Biochemist: How does a small protein grip a surface where greasy methionines and leucines sit among positively charged arginines and lysines? The site belongs to an outer membrane lipoprotein-sorting protein from Alteromonadales, and the design is a 63-residue minibinder.

The target sequence is: MFKFISKISFCVISMVSLSTMAQTVYQEDSEAFDPQLSLISVDAFRSESDSVKISATVRAYDNDALKNEKQYDVYSSTNKKSLVVFKSASEQGQKVLMKESDFWMFMPRSRRPIRITPLQKLLGEASLGDIATLSWSKDYQVSSFSSDKSEIVFNLSANSSKASYQKIQLTVDKSDLFPLKAELYLRSGKHAKTATFDRGQRNGKSKVVAMSLQDQMQPGKRTVIAYDEIKPIKVPSKLFNPQILIRSDLDKLLTQ

The starting binder is: MESKAAIVVKDYLLVLSVLNPEFLKDNPEVIKELKEVAKENEGEKDEDKIIEKGEEVLKKYYG

This is the structural model for those sequences.
């Protein structure tokens, strides 16, 4: 009688063990998640290529009333380089170069580039750093993450102490990794701004079409960077040379 | 010859006057505070350190 009960119990345990092992193997294979690779996929919603020209309009709002609007062209390359060209008539000839986390402003009639910081405001709540950079994966590492049914939250740490935001809490849509919100933190730990991202269509694909920036302390003040066009182009390397930029007409550099 | 800090602060004020003229109009004390950064850092040779001090002044007003 005791041997009969032992044999029956042993068979039941064996059946449960086989089912559990099969389910465990399946779940492990389906749960291979690389947060840093996922960050590259998030970036793809902001740009299709590392070498692009962006035509952008920046709009500053106060309680939903448009207060100011300006236009910029941004030339970005694969080597953490961006050139922001001011297009509004009152700012004609002004440029900002980002090269290896360093920022220079070029003004008409200035004989030298002027060192500036990425936190220098461009319009409303938008800084030079906010318009000049389109990528998280090149400048940040995922230090941790969490998720629920609909969202993943990435905690990002900057690769360099020169970055404007030393930490970012990035919330993405779990279904396709579209960026929903970025909470931007200064080196001091201060929550400087919150960015939100508008989904739209670009060449038949779902993309970020605008970024809205709000200062944490001024909820009625909102600034929108609208990405009117993003074109993959071969950006000439001489656009990122400060000595060439100070001496050359931008139109001549672009006709090469 | 002017110190590096004086040149950096002059440049910072020039950029503010071009990009954010209303900010300087609303916060005229920033000019004095930035000039104090230049005086306090006359011997500093590292532009990044001077720029960081100038940015600390502006952070009081940007939030």
């Amino acid at each position: 009688m005791f041997k009969f009960i032992s044999k029956i119990s042993f068979c039941v345990i064996s059946m449960v063990s086989l089912s559990t092992m099969a389910q465990t193997v399946y779940q492990e294979d389906s749960e291979a998640f690389d947060p840093q690779l996922s960050l590259i996929s998030v970036d793809a919603f902001r740009s299709e290529s590392d070498s692009v020209k962006i035509s952008a309009t920046v709009r500053a709002y106060d309680n939903d009333a448009l207060k100011n609007e300006k236009q910029y062209d941004v030339y970005s390359s694969t080597n953490k380089k961006s050139l922001v060209v001011f297009k509004s008539a009152s700012e004609q000839g002004q440029k900002v170069l980002m090269k290896e986390s360093d920022f220079w402003m070029f003004m008409p009639r200035s004989r030298r580039p002027i060192r500036i910081t990425p936190l220098q405001k461009l319009l409303g709540e938008a800084s030079l750093g906010d318009i000049a950079t389109l990528s998280w994966s090149k400048d940040y590492q995922v230090s941790s993450f969490s998720s629920d049914k609909s969202e993943i939250v990435f905690n990002l740490s900057a690769n360099s102490s020169k970055a404007s935001y030393q930490k970012i809490q990035l919330t993405v849509d779990k279904s396709d990794l579209f960026p929903l919100k970025a909470e931007l933190y200064l080196r001091s730990g201060k929550h400087a701004k919150t960015a939100t991202f508008d989904r739209g269509q670009r060449n038949g694909k779902s993309k970020v079409v605008a970024m809205s920036l709000q200062d944490q302390m001024q909820p009625g003040k909102r600034t929108v960077i609208a990405y009117d066009e993003i074109k993959p182009i071969k950006v000439p390397s001489k656009l990122f040379n400060p000595q060439i930029l100070i001496r050359s007409d931008l139109d001549k550099l672009l006709t090469q | 010859m002017e110190s590096k800090a004086a040149i950096v602060v002059k440049d910072y004020l020039l950029v503010l006057s071009v990009l954010n003229p209303e900010f300087l109009k609303d916060n005229p004390e920033v000019i004095k505070e930035l000039k104090e950064v230049a005086k306090e850092n006359e011997g500093e040779k590292d532009e990044d350190k001077i720029i960081e001090k100038g940015e600390e002044v502006l952070k009081k007003y940007y939030g």

Structural biologist: It has to cover nonpolar side chains without stranding the charges beside them. Every structure and binding effect here is computed, not measured. Each variant is built on, and compared with, the reference, meaning the best design so far.

Biochemist: What does I51→K do in the binder's helix 4?

Structural biologist: Predicted binding is about the same, so the start remains the reference. I51 rests against target R115, while lysine only grazes it, suggesting that this contact matters little.

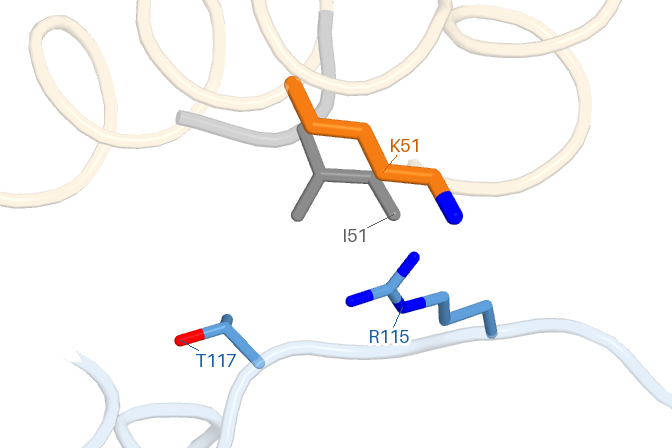
I51→K near target R115 and T117, with the old side chain gray, the new one orange and target residues blue. These views use one predicted model apiece and draw its polar contacts as dashes; the text counts only contacts that most of the models share.

Biochemist: And V18→F, in helix 1?

Structural biologist: The modelled interface holds level, and valine stays. The ring keeps valine's contact with target M107 and also reaches Q94 and M105, but binder L19 loses M105. The gain and loss may cancel.

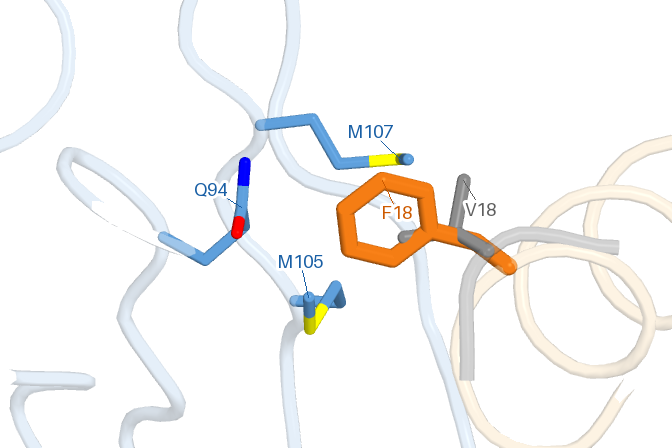
V18→F with target Q94, M105 and M107.

Biochemist: What about Y62→D, at the end of helix 4?

Structural biologist: It makes no appreciable predicted difference and is set aside. Tyrosine lies against target K121, whereas aspartate finds no lasting partner, so the ring seems dispensable here.

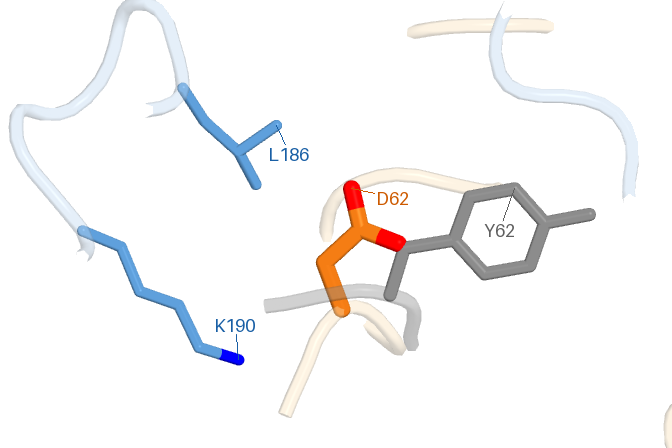
Y62→D near target L186 and K190, with the old binder laid onto the new pose.

Biochemist: How does L19→G/D48→P fare, in helices 1 and 4?

Structural biologist: It is predicted to destabilize the complex severely. In the reference, L19 covers target F86 and M105, and D48 pairs with target R115 and K162 despite nearby D102. The variant has no reliable placement. Glycine removes a nonpolar side chain, while proline removes a charge and can distort a helix; either could be responsible.

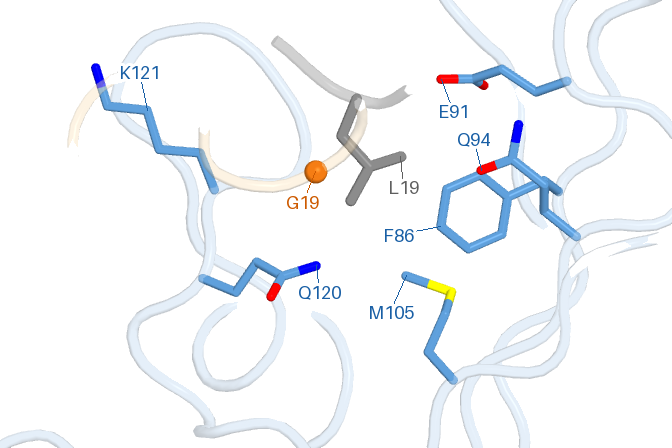
L19→G with nearby target residues including F86, M105 and Q120.

Biochemist: And L14→W/Y62→E, in the same helices?

Structural biologist: Predicted binding hardly moves, and neither is kept. Tryptophan retains leucine's contact with target M107 and adds S110. Glutamate trades the packing against target K121 for a backbone hydrogen bond to K190.

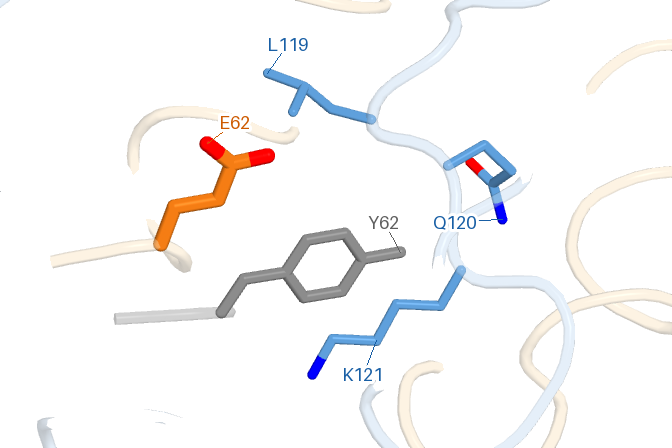
Y62→E beside target L119, Q120 and K121.

Biochemist: What of the loop mutations N20→L/G63→Q?

Structural biologist: Together they are predicted to impair binding. N20 only brushes target Q120 and K121, and the G63 backbone hydrogen-bonds to target K190. The variant's position is too uncertain to reveal new contacts, and neither mutation can be singled out.

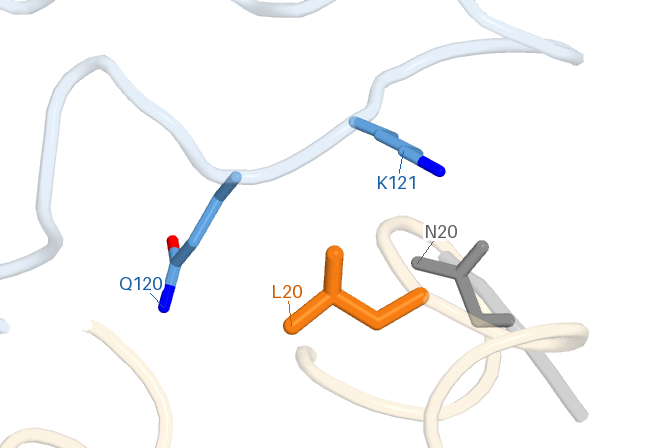
N20→L beside target Q120 and K121.

Biochemist: Within helix 1, what does L14→F/L19→S do?

Structural biologist: The modelled interface deteriorates sharply, leaving no dependable arrangement. The leucines normally cover target M107, F86 and M105. Both variants that replace L19 fare very badly, which suggests its nonpolar bulk matters, though neither changes it alone.

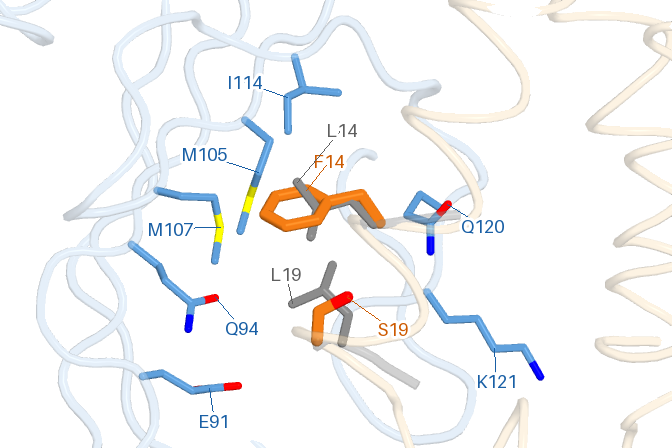
L14→F/L19→S with target residues including M105, M107 and I114.

Biochemist: And V15→N, on that same helix?

Structural biologist: This is predicted to destabilize the complex greatly. Valine nestles among target M105, I116 and Q120; with asparagine, the binder cannot be placed with confidence. A polar amide probably pays too much for shedding water in this largely greasy spot.

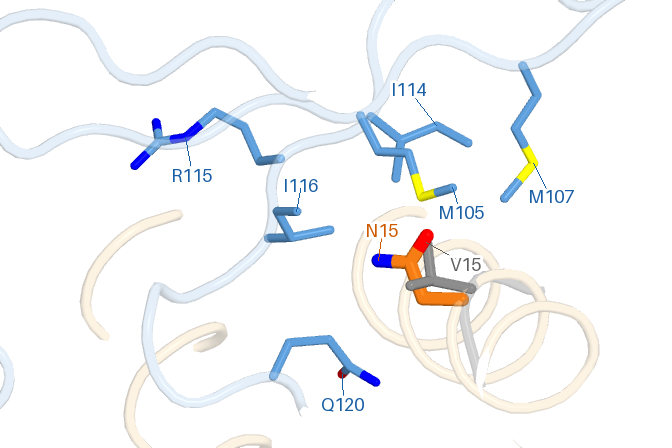
V15→N laid onto the earlier design's pose, near target M105, I116 and Q120.

Biochemist: What happens with the charge reversal K59→E in helix 4?

Structural biologist: It is predicted to stabilize the complex and becomes the reference. Lysine only leans on target L119. Glutamate keeps that contact, reaches L186, forms a salt bridge with R187 and hydrogen-bonds to S188. Binder E55 also gains a bridge to R187, so negative charge appears to suit this basic loop.

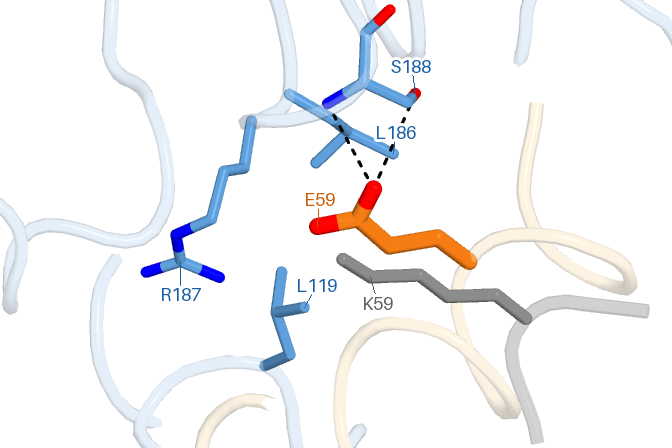
K59→E with target L119, L186, R187 and S188.

Biochemist: From there, what about N20→S/E59→K?

Structural biologist: The modelled interface deteriorates. Serine preserves the hydrogen bond that N20 now makes to target Q120, but lysine puts a positive charge beside target R187 in place of a salt bridge. Binder E47 also loses its bridge to target R115. Repulsion is the likelier cause, although this pair alone cannot establish that.

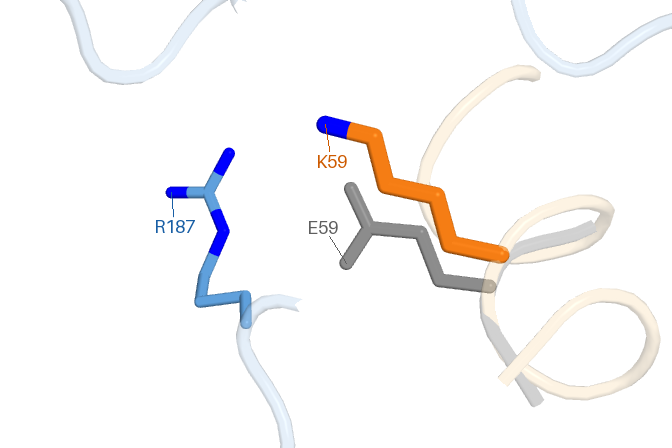
E59→K beside target R187, with the old binder laid onto the new pose.

Biochemist: How about E52→H/E55→N, also in helix 4?

Structural biologist: Predicted binding is essentially unchanged, so the glutamates stay. Both lose salt bridges to target R187, but histidine still touches it and hydrogen-bonds to it. Asparagine preserves E55's hydrogen bond to target T117 and its packing against T117 and L119. Those contacts may suffice while E59 supplies the charge.

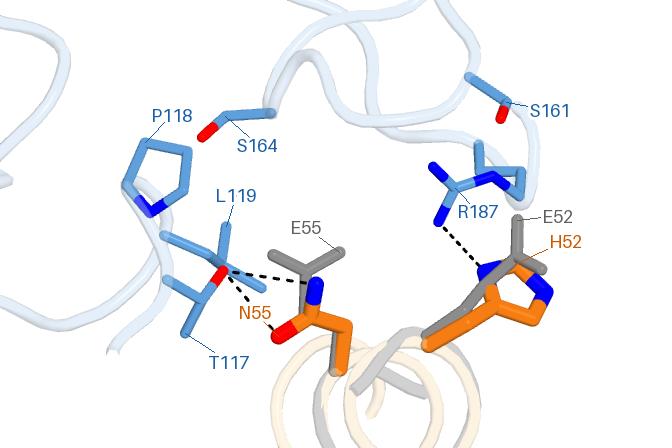
E52→H/E55→N with target residues including T117, L119 and R187.

Biochemist: Back in helix 1, what does D11→F do?

Structural biologist: It is predicted to impair binding severely. Both side chains touch target I114, but only aspartate pairs with target R112. Binder V15 also loses target M105. New packing elsewhere, including binder L16 against target Q120, apparently cannot compensate.

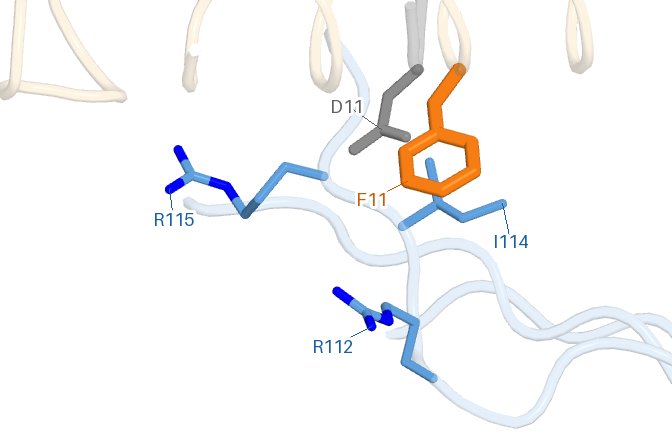
D11→F with target R112, I114 and R115.

Biochemist: And I7→W/D11→I, along that helix?

Structural biologist: That pair is predicted to destabilize the complex. I7 only skims target R112, and tryptophan finds no steady partner. Isoleucine at 11 keeps target I114 but gives up the R112 salt bridge. That loss is shared with D11→F, pointing to the charge, though tryptophan may contribute.

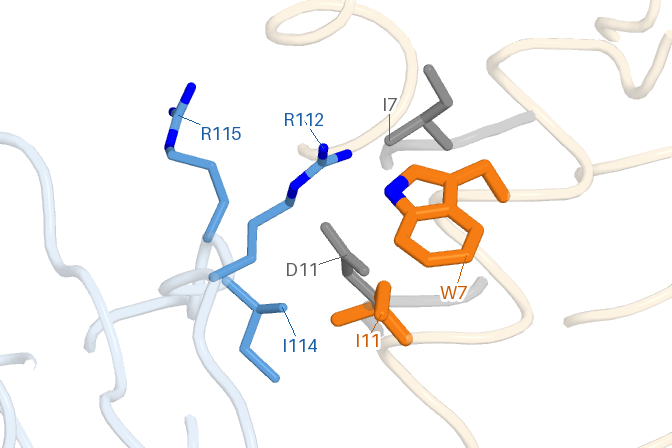
I7→W/D11→I with target R112, I114 and R115.

Biochemist: What does N20→S do by itself?

Structural biologist: The modelled interface improves, and serine joins E59 in the reference. Either residue hydrogen-bonds to target Q120, and binder D48 loses some packing against target K162, so the contacts do not explain the gain. The result does implicate lysine in the earlier N20→S/E59→K pair.

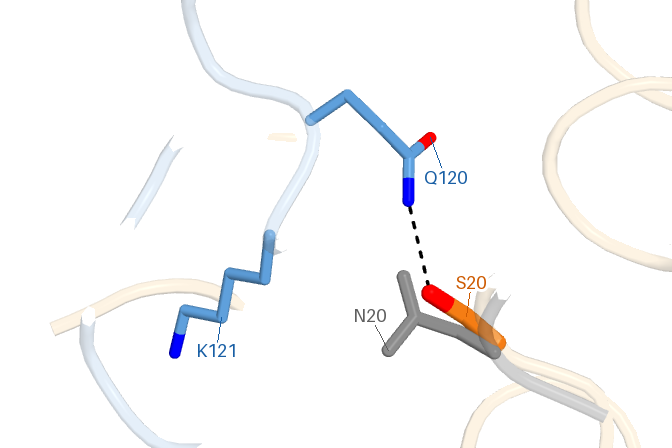
N20→S beside target Q120 and K121.

Biochemist: What about an aromatic ring in helix 4, with E59→F?

Structural biologist: A large destabilization is predicted. Phenylalanine retains only target L119, losing L186, the R187 salt bridge and hydrogen bonds to S188 and K190. As with lysine, a side chain lacking the carboxylate seems a poor match for this loop.

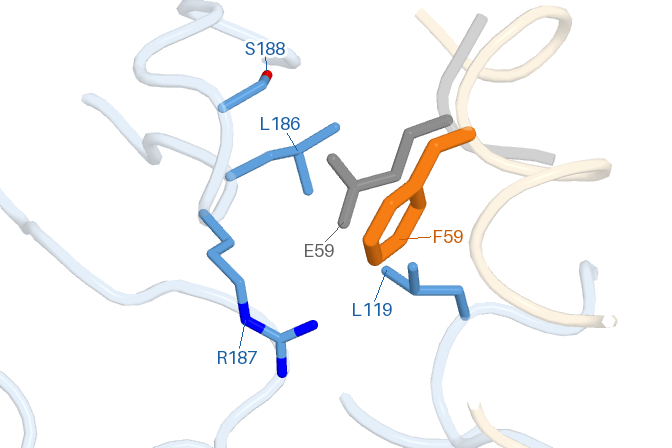
E59→F with target L119, L186, R187 and S188.

Biochemist: And V18→I/G63→L, in helix 1 and at the C terminus?

Structural biologist: The pair is predicted to improve binding, and both are kept. Isoleucine touches target M107, as valine does. Where glycine now only brushes the surface, leucine settles against target L119 and L186, with a backbone hydrogen bond to K190. Binder D11 and Y12 gain contacts with target R115, while D48 loses its bridge there and E59 its side-chain bond to target S188. Extra nonpolar burial is a plausible reason, but neither mutation is isolated.

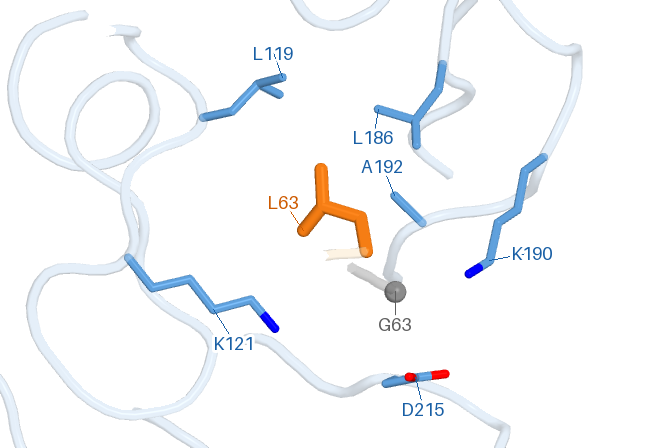
G63→L with target residues including L119, L186 and K190.

Biochemist: Which design comes out best overall?

Structural biologist: The one carrying V18→I/N20→S/K59→E/G63→L. Its predicted binding is far better than the start's, and its interface is modelled with confidence.

Its sequence is: MESKAAIVVKDYLLVLSILSPEFLKDNPEVIKELKEVAKENEGEKDEDKIIEKGEEVLEKYYL

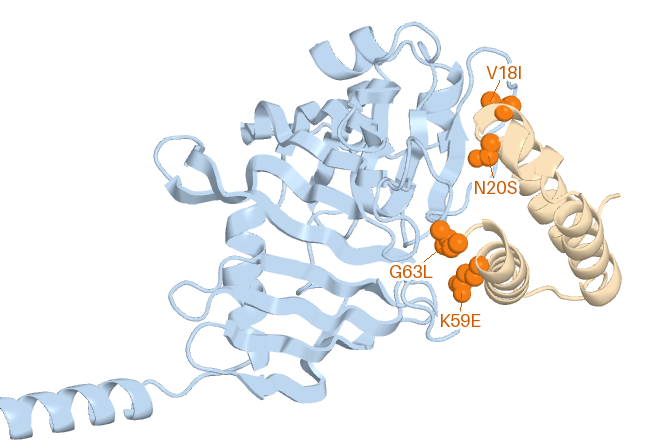
The final complex, with the target pale blue, the binder pale orange and side chains that differ from the start as orange spheres.

Biochemist: So what does this target want from a binder?

Structural biologist: The predictions favor nonpolar contacts flanked by well-placed acids. On helix 1, that means valine at 15 against target M105 and I116, probably leucine at 19, and aspartate at 11 facing target R112. On helix 4, they favor glutamate at 59 facing target R187. Serine is preferred at 20, as is the combination of isoleucine at 18 and leucine at 63. Binder positions 51, 52, 55 and 62 tolerate the replacements tried. The changes to avoid are a polar residue at 15, a hydrophobic one at 11, a basic or aromatic one at 59 and, less certainly, a small one at 19 or proline at 48.